# Reading a nanobody interface on a DUF7668 domain

The target is a DUF7668 domain-containing protein from Flammeovirga sp. SJP92: MLMIKEVNTHNLKVVVLHIINTLSQLKFKELLDNLEYDEYYNWTPELLENVISNYGFPEESLGEYRISSISDYNEKIISDNIIDHEDGTYSLDFEVPLNGEMSDLTISIEIRKSDNSYKIVLGNIRVM

The starting binder is a nanobody (VHH) of 112 residues: EVQLVESGGGLVQAGGSLRLSCVASGILDDSKLMAWYRQPPGNERDWVATIFRKTIHYADSVKGRFTVSRDNAKNTLYLQMNSLEPEDTATYYCWDLSDDIWGQGTLVTVSS

Folding the sequences together gives this model.
Amino acid sequence: MLMIKEVNTHNLKVVVLHIINTLSQLKFKELLDNLEYDEYYNWTPELLENVISNYGFPEESLGEYRISSISDYNEKIISDNIIDHEDGTYSLDFEVPLNGEMSDLTISIEIRKSDNSYKIVLGNIRVM
Amino acid sequence: EVQLVESGGGLVQAGGSLRLSCVASGILDDSKLMAWYRQPPGNERDWVATIFRKTIHYADSVKGRFTVSRDNAKNTLYLQMNSLEPEDTATYYCWDLSDDIWGQGTLVTVSS
Repeated sequence: MLMIKEVNTHNLKVVVLHIINTLSQLKFKELLDNLEYDEYYNWTPELLENVISNYGFPEESLGEYRISSISDYNEKIISDNIIDHEDGTYSLDFEVPLNGEMSDLTISIEIRKSDNSYKIVLGNIRVM
Repeated sequence: EVQLVESGGGLVQAGGSLRLSCVASGILDDSKLMAWYRQPPGNERDWVATIFRKTIHYADSVKGRFTVSRDNAKNTLYLQMNSLEPEDTATYYCWDLSDDIWGQGTLVTVSS
């Protein structure tokens, strides 16, 4: 499971880069094997690909969108969108690049306290 | 506390190769999210690559030229750098994000 020691903008930027770049390589199964996800969403590798390729809509056939790789992410966007729930949980919504351009397709993650670290939990993927 | 020590830096001609090592004083296994960063002279740190288990990502500027690998038996993370360019001149750092530990860095200078 993907874990981080501290919740700060720099650590979360690296987590965001990891998630985006894993998805850009079409490594959907590997992401779900290495990342917890909220059971409410019932993610499978196939659903993840279909939702992303269809701009956030769960279609049966593949759409035309693909997450593009990135080498950096704006730290101000991360710091502005971190929510501290004050119970040992944080959440972060981040937009992802599609077909070479940043889009409003948004991935949500939760950052949950676990022992001396925080685990990264995949939430929803949708247009906000 | 766990320490990370980078080595293998030096002076190299453009087109050359270097292999950097990052040795951990504690256990380094595939459960750690590890990264390579570099800081060009007078500039901010730039992301180079990350590795988590079998998943490796590279910055566009190094893709195809740099290779990350991990030897868990030796508690060592490697960065193989090929086809070096003067723009690769920087201090290279390894980082254990899972434990939030940085190395001290190793200087790479690529001359034209």

The site includes the target's N-terminal segment from Met1 to Asn8, helical residues between His10 and Asn34, and a loop from Ser69 to Ser71. Numbering is sequential along each chain and follows no antibody scheme. All structures and binding outcomes here are computed, and none has been measured. Each variant is made from, and compared with, the best design so far, called the parent. Substitutions are always in the binder.

## The N-terminal segment

Is the Ser98 to Val variant predicted to bind more strongly or more weakly than the parent?

More weakly. In CDR3, Ser98 hydrogen bonds to the backbone of target Met3 and pairs its own backbone with that of target Lys5. The variant cannot be placed reliably on the target. Valine lacks a hydroxyl and is branched, either of which could disturb this close approach.

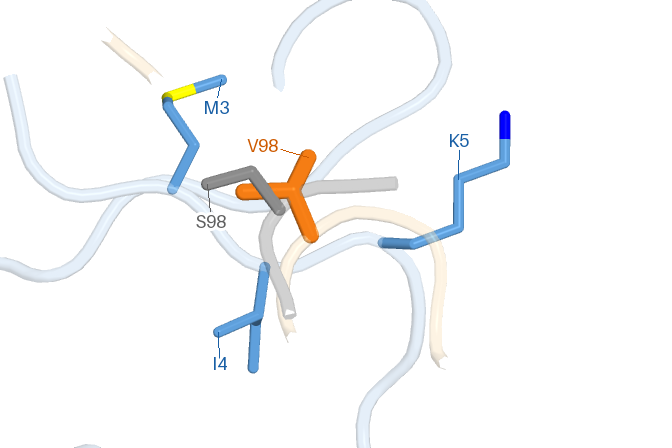
Ser98 to Val beside target Met3, Ile4 and Lys5, with the old side chain gray, the new one orange and target residues blue. These views use one predicted model apiece and draw its polar contacts as dashes; only those that persist from model to model count as bonds in the text.

Do Leu33 to Asn and Lys54 to Val together make a better binder?

No, a poorer one is predicted, with an uncertain pose. Leu33 in CDR1 rests against target Leu2, while Lys54 in CDR2 only grazes target Lys27. Putting an amide against a leucine is a plausible cost, but the two substitutions cannot be separated.

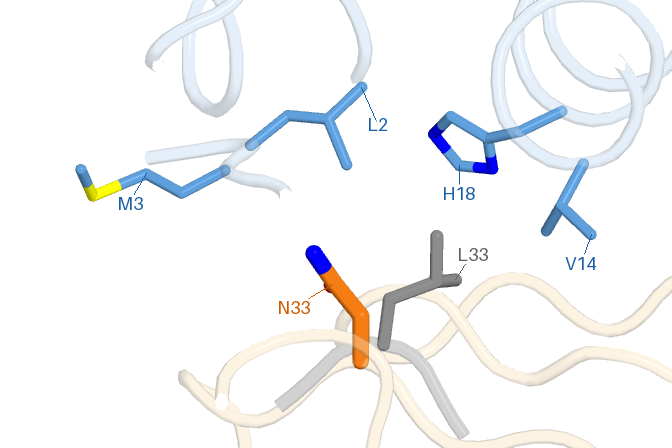
Leu33 to Asn near target Leu2, Met3, Val14 and His18.

Is binding enhanced by Phe52 to Ser with Asp99 to Glu?

No, predicted binding is diminished, and no dependable pose emerges. The Phe52 ring in CDR2 lies against target Leu2, His18 and Asn34, a surface that serine is too small to cover. Asp99 in CDR3 only skims target Lys5, so the lost ring is the likelier cause.

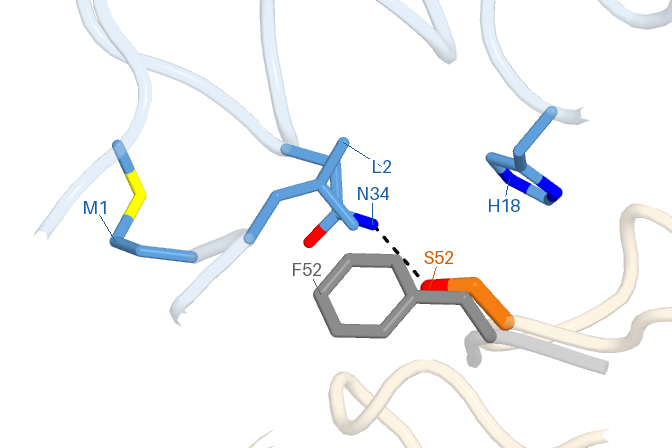
Phe52 to Ser near target Met1, Leu2, His18 and Asn34.

## CDR2 along the helical face

Which binds more strongly, the parent or a variant with Thr55 to Ala and His57 to Ser?

The parent is predicted to. Thr55 sits against target His18 and Thr22. His57 hydrogen bonds to both of their backbones and to the Thr22 side chain, and also touches target Asn21 and Gln25. The variant's placement is unresolved, perhaps because the shorter side chains no longer reach the helix.

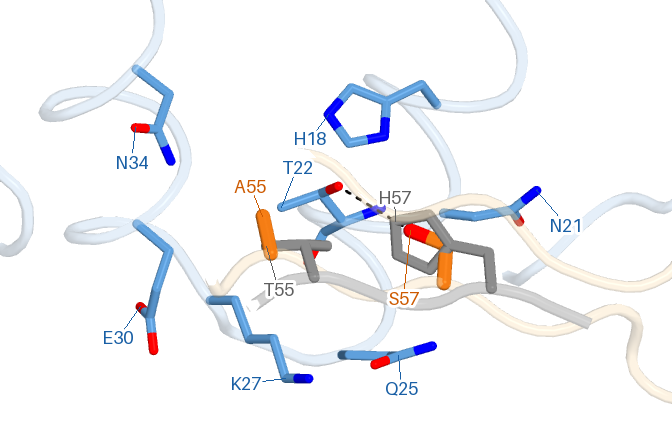
Thr55 to Ala and His57 to Ser near target His18, Asn21, Thr22 and Gln25.

Is binding lower or higher after Thr55 to Tyr and Ser98 to Glu?

Predicted binding is lower, without a trustworthy pose. Tyrosine adds bulk where Thr55 meets target His18 and Thr22, while glutamate replaces the small hydroxyl that bonds to the target's Met3 backbone. Either could be responsible.

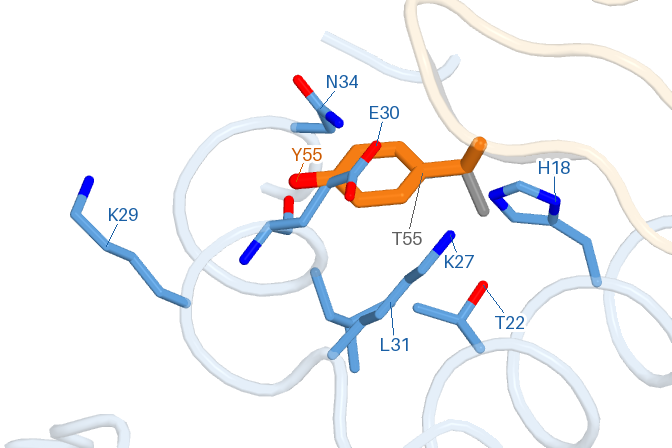
Thr55 to Tyr, overlaid on the parent's pose, near target His18, Thr22, Glu30 and Asn34.

After Phe52 to Asn and Arg53 to Leu, does the binder attach better?

No, it is expected to attach less well, and its position is uncertain. Both original residues touch target Asn34, and Arg53 hydrogen bonds to it. Leucine's side chain cannot make that bond, and asparagine offers little of the ring's nonpolar surface.

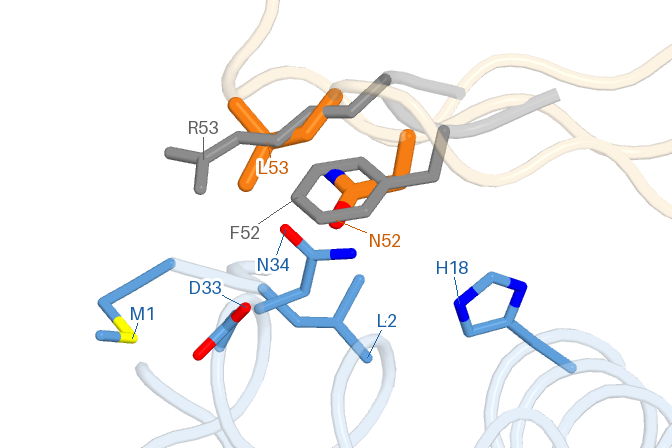
Phe52 to Asn and Arg53 to Leu near target Leu2, His18, Asp33 and Asn34.

Is Phe52 to Thr, on its own, a stronger or weaker binder?

Weaker in the prediction, again without a settled pose. This substitution isolates position 52. Threonine probably cannot span target Leu2, His18 and Asn34 as the ring does, which fits the serine and asparagine results.

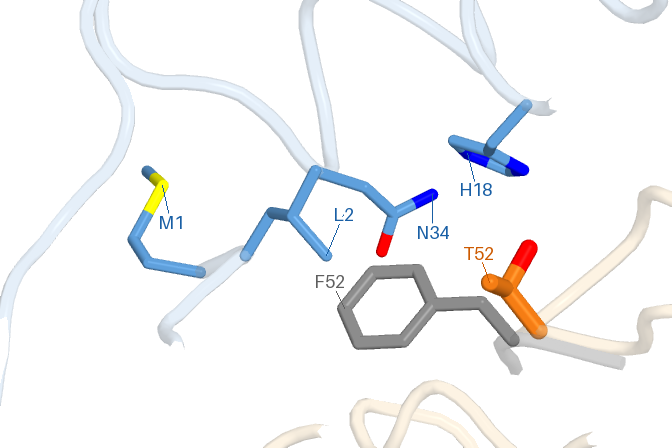
Phe52 to Thr near target Met1, Leu2, His18 and Asn34.

Does Thr50 to Lys with Ala59 to Met improve on the parent?

No, it is predicted to be the poorer binder. In CDR2, Thr50 lightly touches target Val14 and His18, and Ala59 brushes target Ser71. The long replacements may lack room, but with no reliable pose the contacts cannot settle the cause.

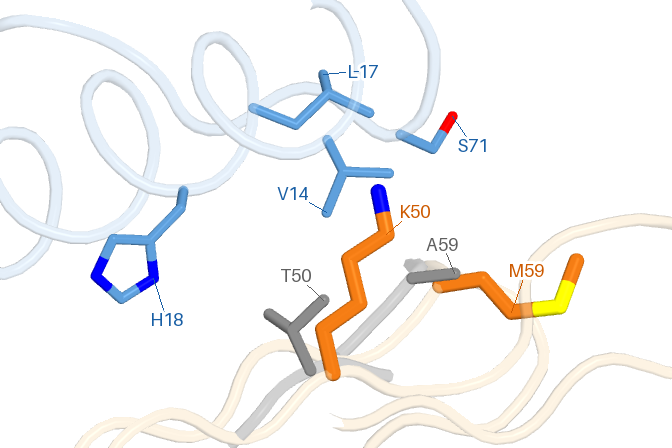
Thr50 to Lys and Ala59 to Met near target Val14, Leu17, His18 and Ser71.

Does Thr55 to Trp enhance binding?

No, computed binding is diminished and the pose is unclear. The indole may be too large for the space threonine fills against target His18 and Thr22. Alanine and tyrosine also appeared in weaker variants, so the fit here may be quite specific.

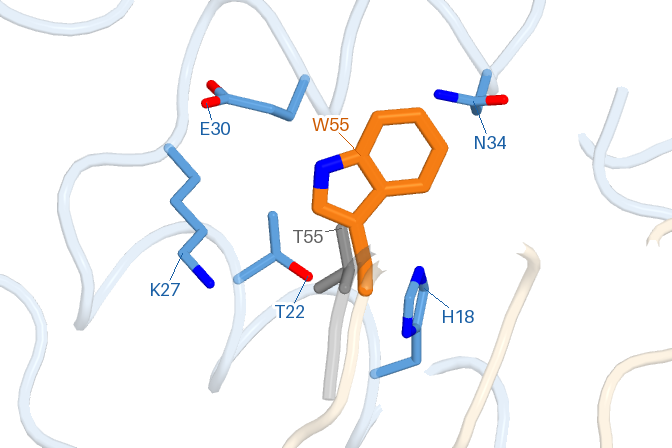
Thr55 to Trp near target His18, Thr22, Lys27, Glu30 and Asn34.

## Around Gln25 and Lys5

How does Ile56 to Leu with Asp99 to Glu rank against the parent?

The variant is predicted to be far stronger and becomes the parent. Ile56 in CDR2 only grazed target Gln25, whereas Leu56 hydrogen bonds to it through the binder's backbone. Glu99, one carbon longer than aspartate, forms a salt bridge with target Lys5.

Elsewhere, binder Leu33 gains contact with target Val14 and His18, while binder Trp47, Thr55 and His57 lose contact with target Leu17, His18 and Gln25, respectively. Neither substitution can take sole credit, and Glu99 did not rescue the earlier Ser52 variant.

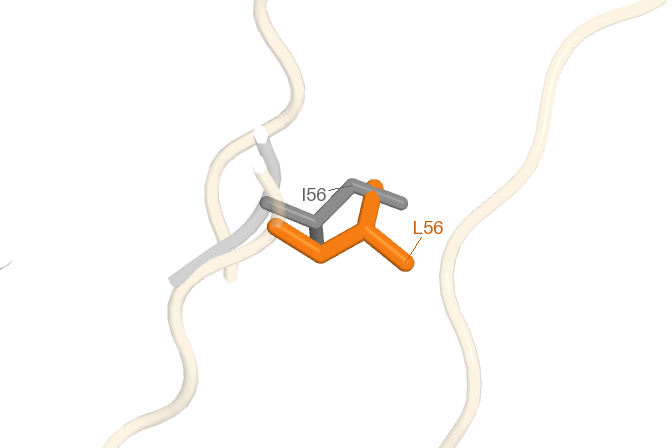
Ile56 to Leu, with no target residue close enough to be drawn.

Is binding lower or higher after His57 to Asn?

Much higher in the prediction, so Asn57 is carried forward. Histidine touched target His18, Asn21 and Thr22 but hydrogen bonded only to Thr22. Asparagine bonds to the backbones of His18 and Thr22 and the side chains of His18, Thr22 and Gln25, while still touching Asn21. Its compact amide both donates and accepts hydrogen bonds, which seems to suit this polar patch at a distance serine may not reach.

Nearby, binder Thr50 gains a hydrogen bond to target His18, and framework Tyr37 and Trp47 meet target Val14 and Leu17. Binder Leu33 leaves Val14, and binder Phe52 leaves His18.

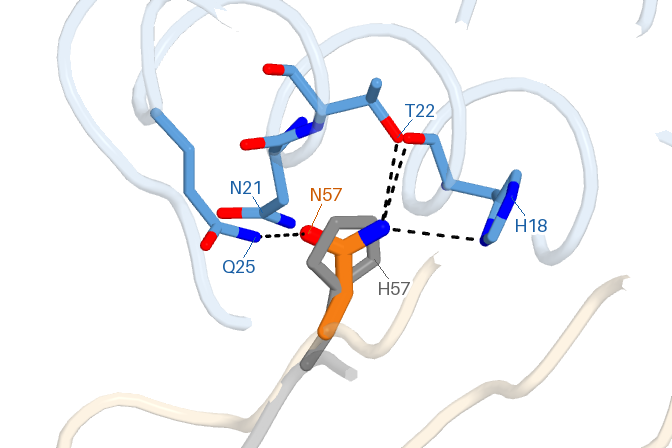
His57 to Asn near target His18, Asn21, Thr22 and Gln25.

## Around His18 and the flanks of the site

Does the binder attach better with Leu33 to Val and Phe52 to Asn?

No, it is expected to attach far less well, and it cannot be positioned with confidence. In this parent, Leu33 contacts target Leu2 and His18, and Phe52 covers target Met1, Leu2 and Asn34. Shrinking both probably removes much of the nonpolar support for Leu2.

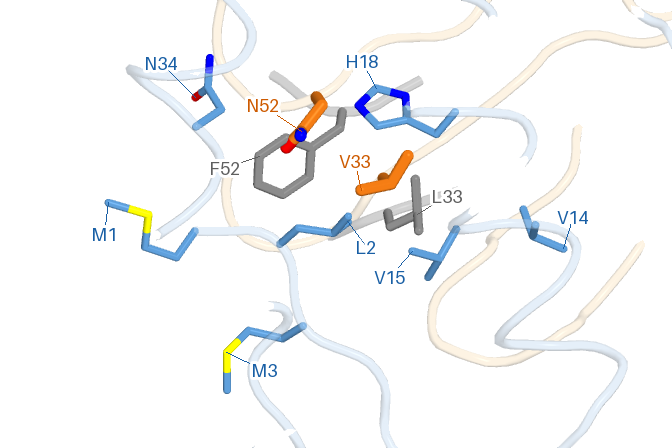
Leu33 to Val and Phe52 to Asn near target Met1, Leu2, His18 and Asn34.

Is a variant with Thr55 to Ser and Leu56 to Phe stronger or weaker?

It is predicted to be far weaker. Thr55 by now rests against target His18 and Thr22 and hydrogen bonds to target Glu30 and Asn34. Ser55 bonds to His18, Thr22 and Glu30, but loses the Asn34 bond and the snug fit against His18 and Thr22. Phe56 loses the backbone bond to target Gln25, and binder Leu33 slips off His18. New hydrogen bonds apparently do not make up for these combined losses.

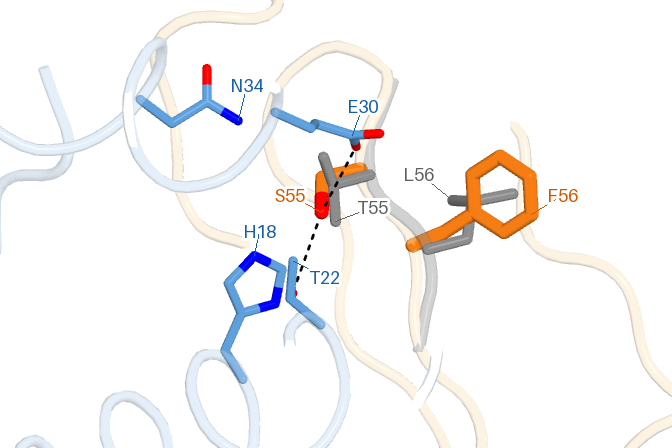
Thr55 to Ser and Leu56 to Phe with target His18, Thr22, Glu30 and Asn34.

Is the version with Ala59 to Thr and Trp95 to His a better binder?

Yes, it is predicted to be better, and both substitutions are kept. Thr59 turns a glancing contact with target Ser71 into a hydrogen bond. In CDR3, Trp95 lay against target His10 and Val14, whereas His95 only brushes His10 and Asn11. Meanwhile, framework Trp102 settles against His10, and binder Ser98 regains its bond to the target's Met3 backbone. The gain could come from the new hydroxyl, from room freed by the smaller ring, or from both.

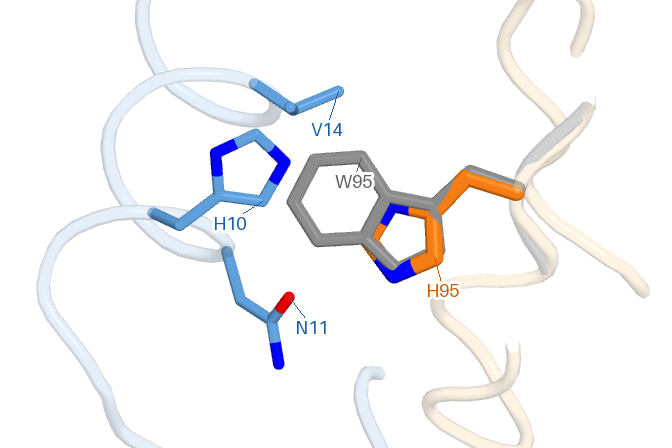
Trp95 to His near target His10, Asn11 and Val14.

Is binding enhanced by Thr50 to Glu?

No, predicted binding is diminished. Glutamate touches and hydrogen bonds to target His18, as threonine did, and binder Phe52 regains contact there. However, binder Tyr37 leaves target Val14, Arg53 loses its bond to target Asn34, and Asn57 loses its bond to the His18 backbone. Binder Asp100 also comes near the like-charged target Glu6. A long, charged residue at position 50 may unsettle its neighbors, which would also fit the lysine result.

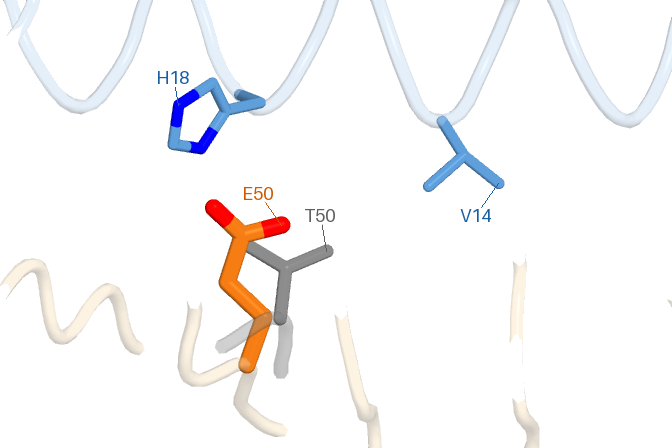
Thr50 to Glu near target Val14 and His18.

Which binds more strongly, the parent or a variant with Phe52 to Asp and Arg53 to Lys?

The parent, by a large predicted margin. Asp52 hydrogen bonds to target His18 and Asn34 but gives up the ring's contacts with target Met1 and Leu2. Arg53 bonded to target Asn34 and the Asp33 backbone, while Lys53 makes no lasting contact, so keeping the charge seems insufficient. Binder Thr55 also loses its bonds to target Glu30 and Asn34, and binder Asp100 approaches target Glu6.

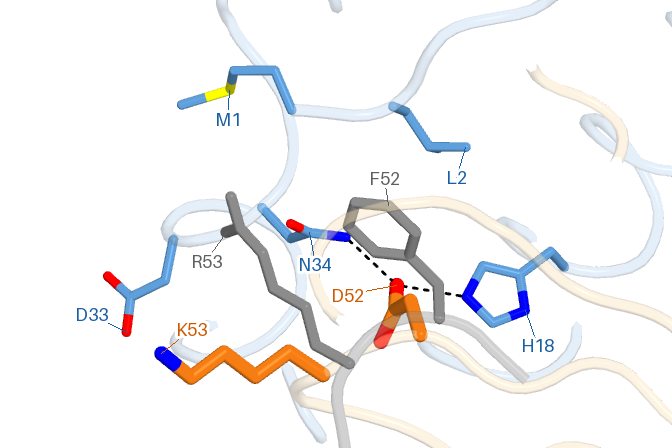
Phe52 to Asp and Arg53 to Lys near target Met1, Leu2, His18, Asp33 and Asn34.

## The whole interface

The best design carries Ile56 to Leu, His57 to Asn, Ala59 to Thr, Trp95 to His and Asp99 to Glu. It is predicted to bind far better than the start, with a confidently modelled interface.

Its sequence is: EVQLVESGGGLVQAGGSLRLSCVASGILDDSKLMAWYRQPPGNERDWVATIFRKTLNYTDSVKGRFTVSRDNAKNTLYLQMNSLEPEDTATYYCHDLSEDIWGQGTLVTVSS

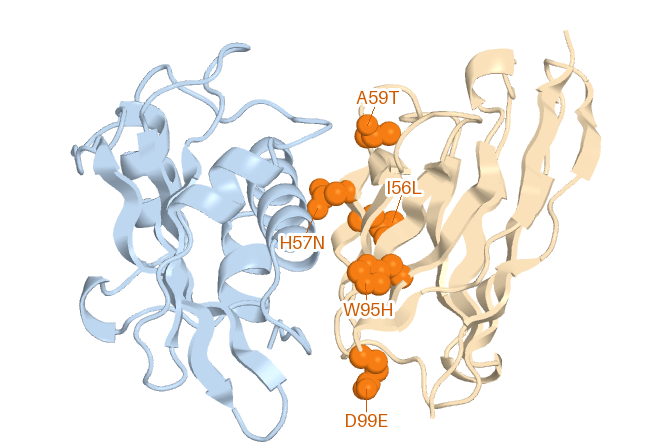
The final complex, with the target pale blue, the binder pale orange and side chains that differ from the start shown as orange spheres.

The predictions favor nonpolar cover for the target's N-terminus, with binder Phe52 over Met1 and Leu2, and binder Leu33 against Leu2 and His18. Framework Tyr37, Trp47 and Trp102, along with Leu97 in CDR3, cover target His10, Val14 and Leu17, though these were never varied.

Along the target's helical face, the predictions favor well-fitted polar groups. Asn57 has the clearest support, bonding to His18, Thr22 and Gln25. Thr50 meets His18, Thr55 reaches Glu30 and Asn34, Arg53 holds Asp33 and Asn34, and the Leu56 backbone meets Gln25. At the edges, small hydroxyls appear to suit binder positions 59 and 98, facing target Ser71 and the Met3 backbone. His95 and Glu99 arrived only in paired substitutions, and the Glu99 salt bridge is not among the final design's contacts, so their individual value is uncertain.

The predictions argue against small polar residues at binder position 52, bulky rings at 55, long charged side chains at 50 and valine at 98. They also disfavor gaining a local hydrogen bond at the expense of the packing and bonds around it.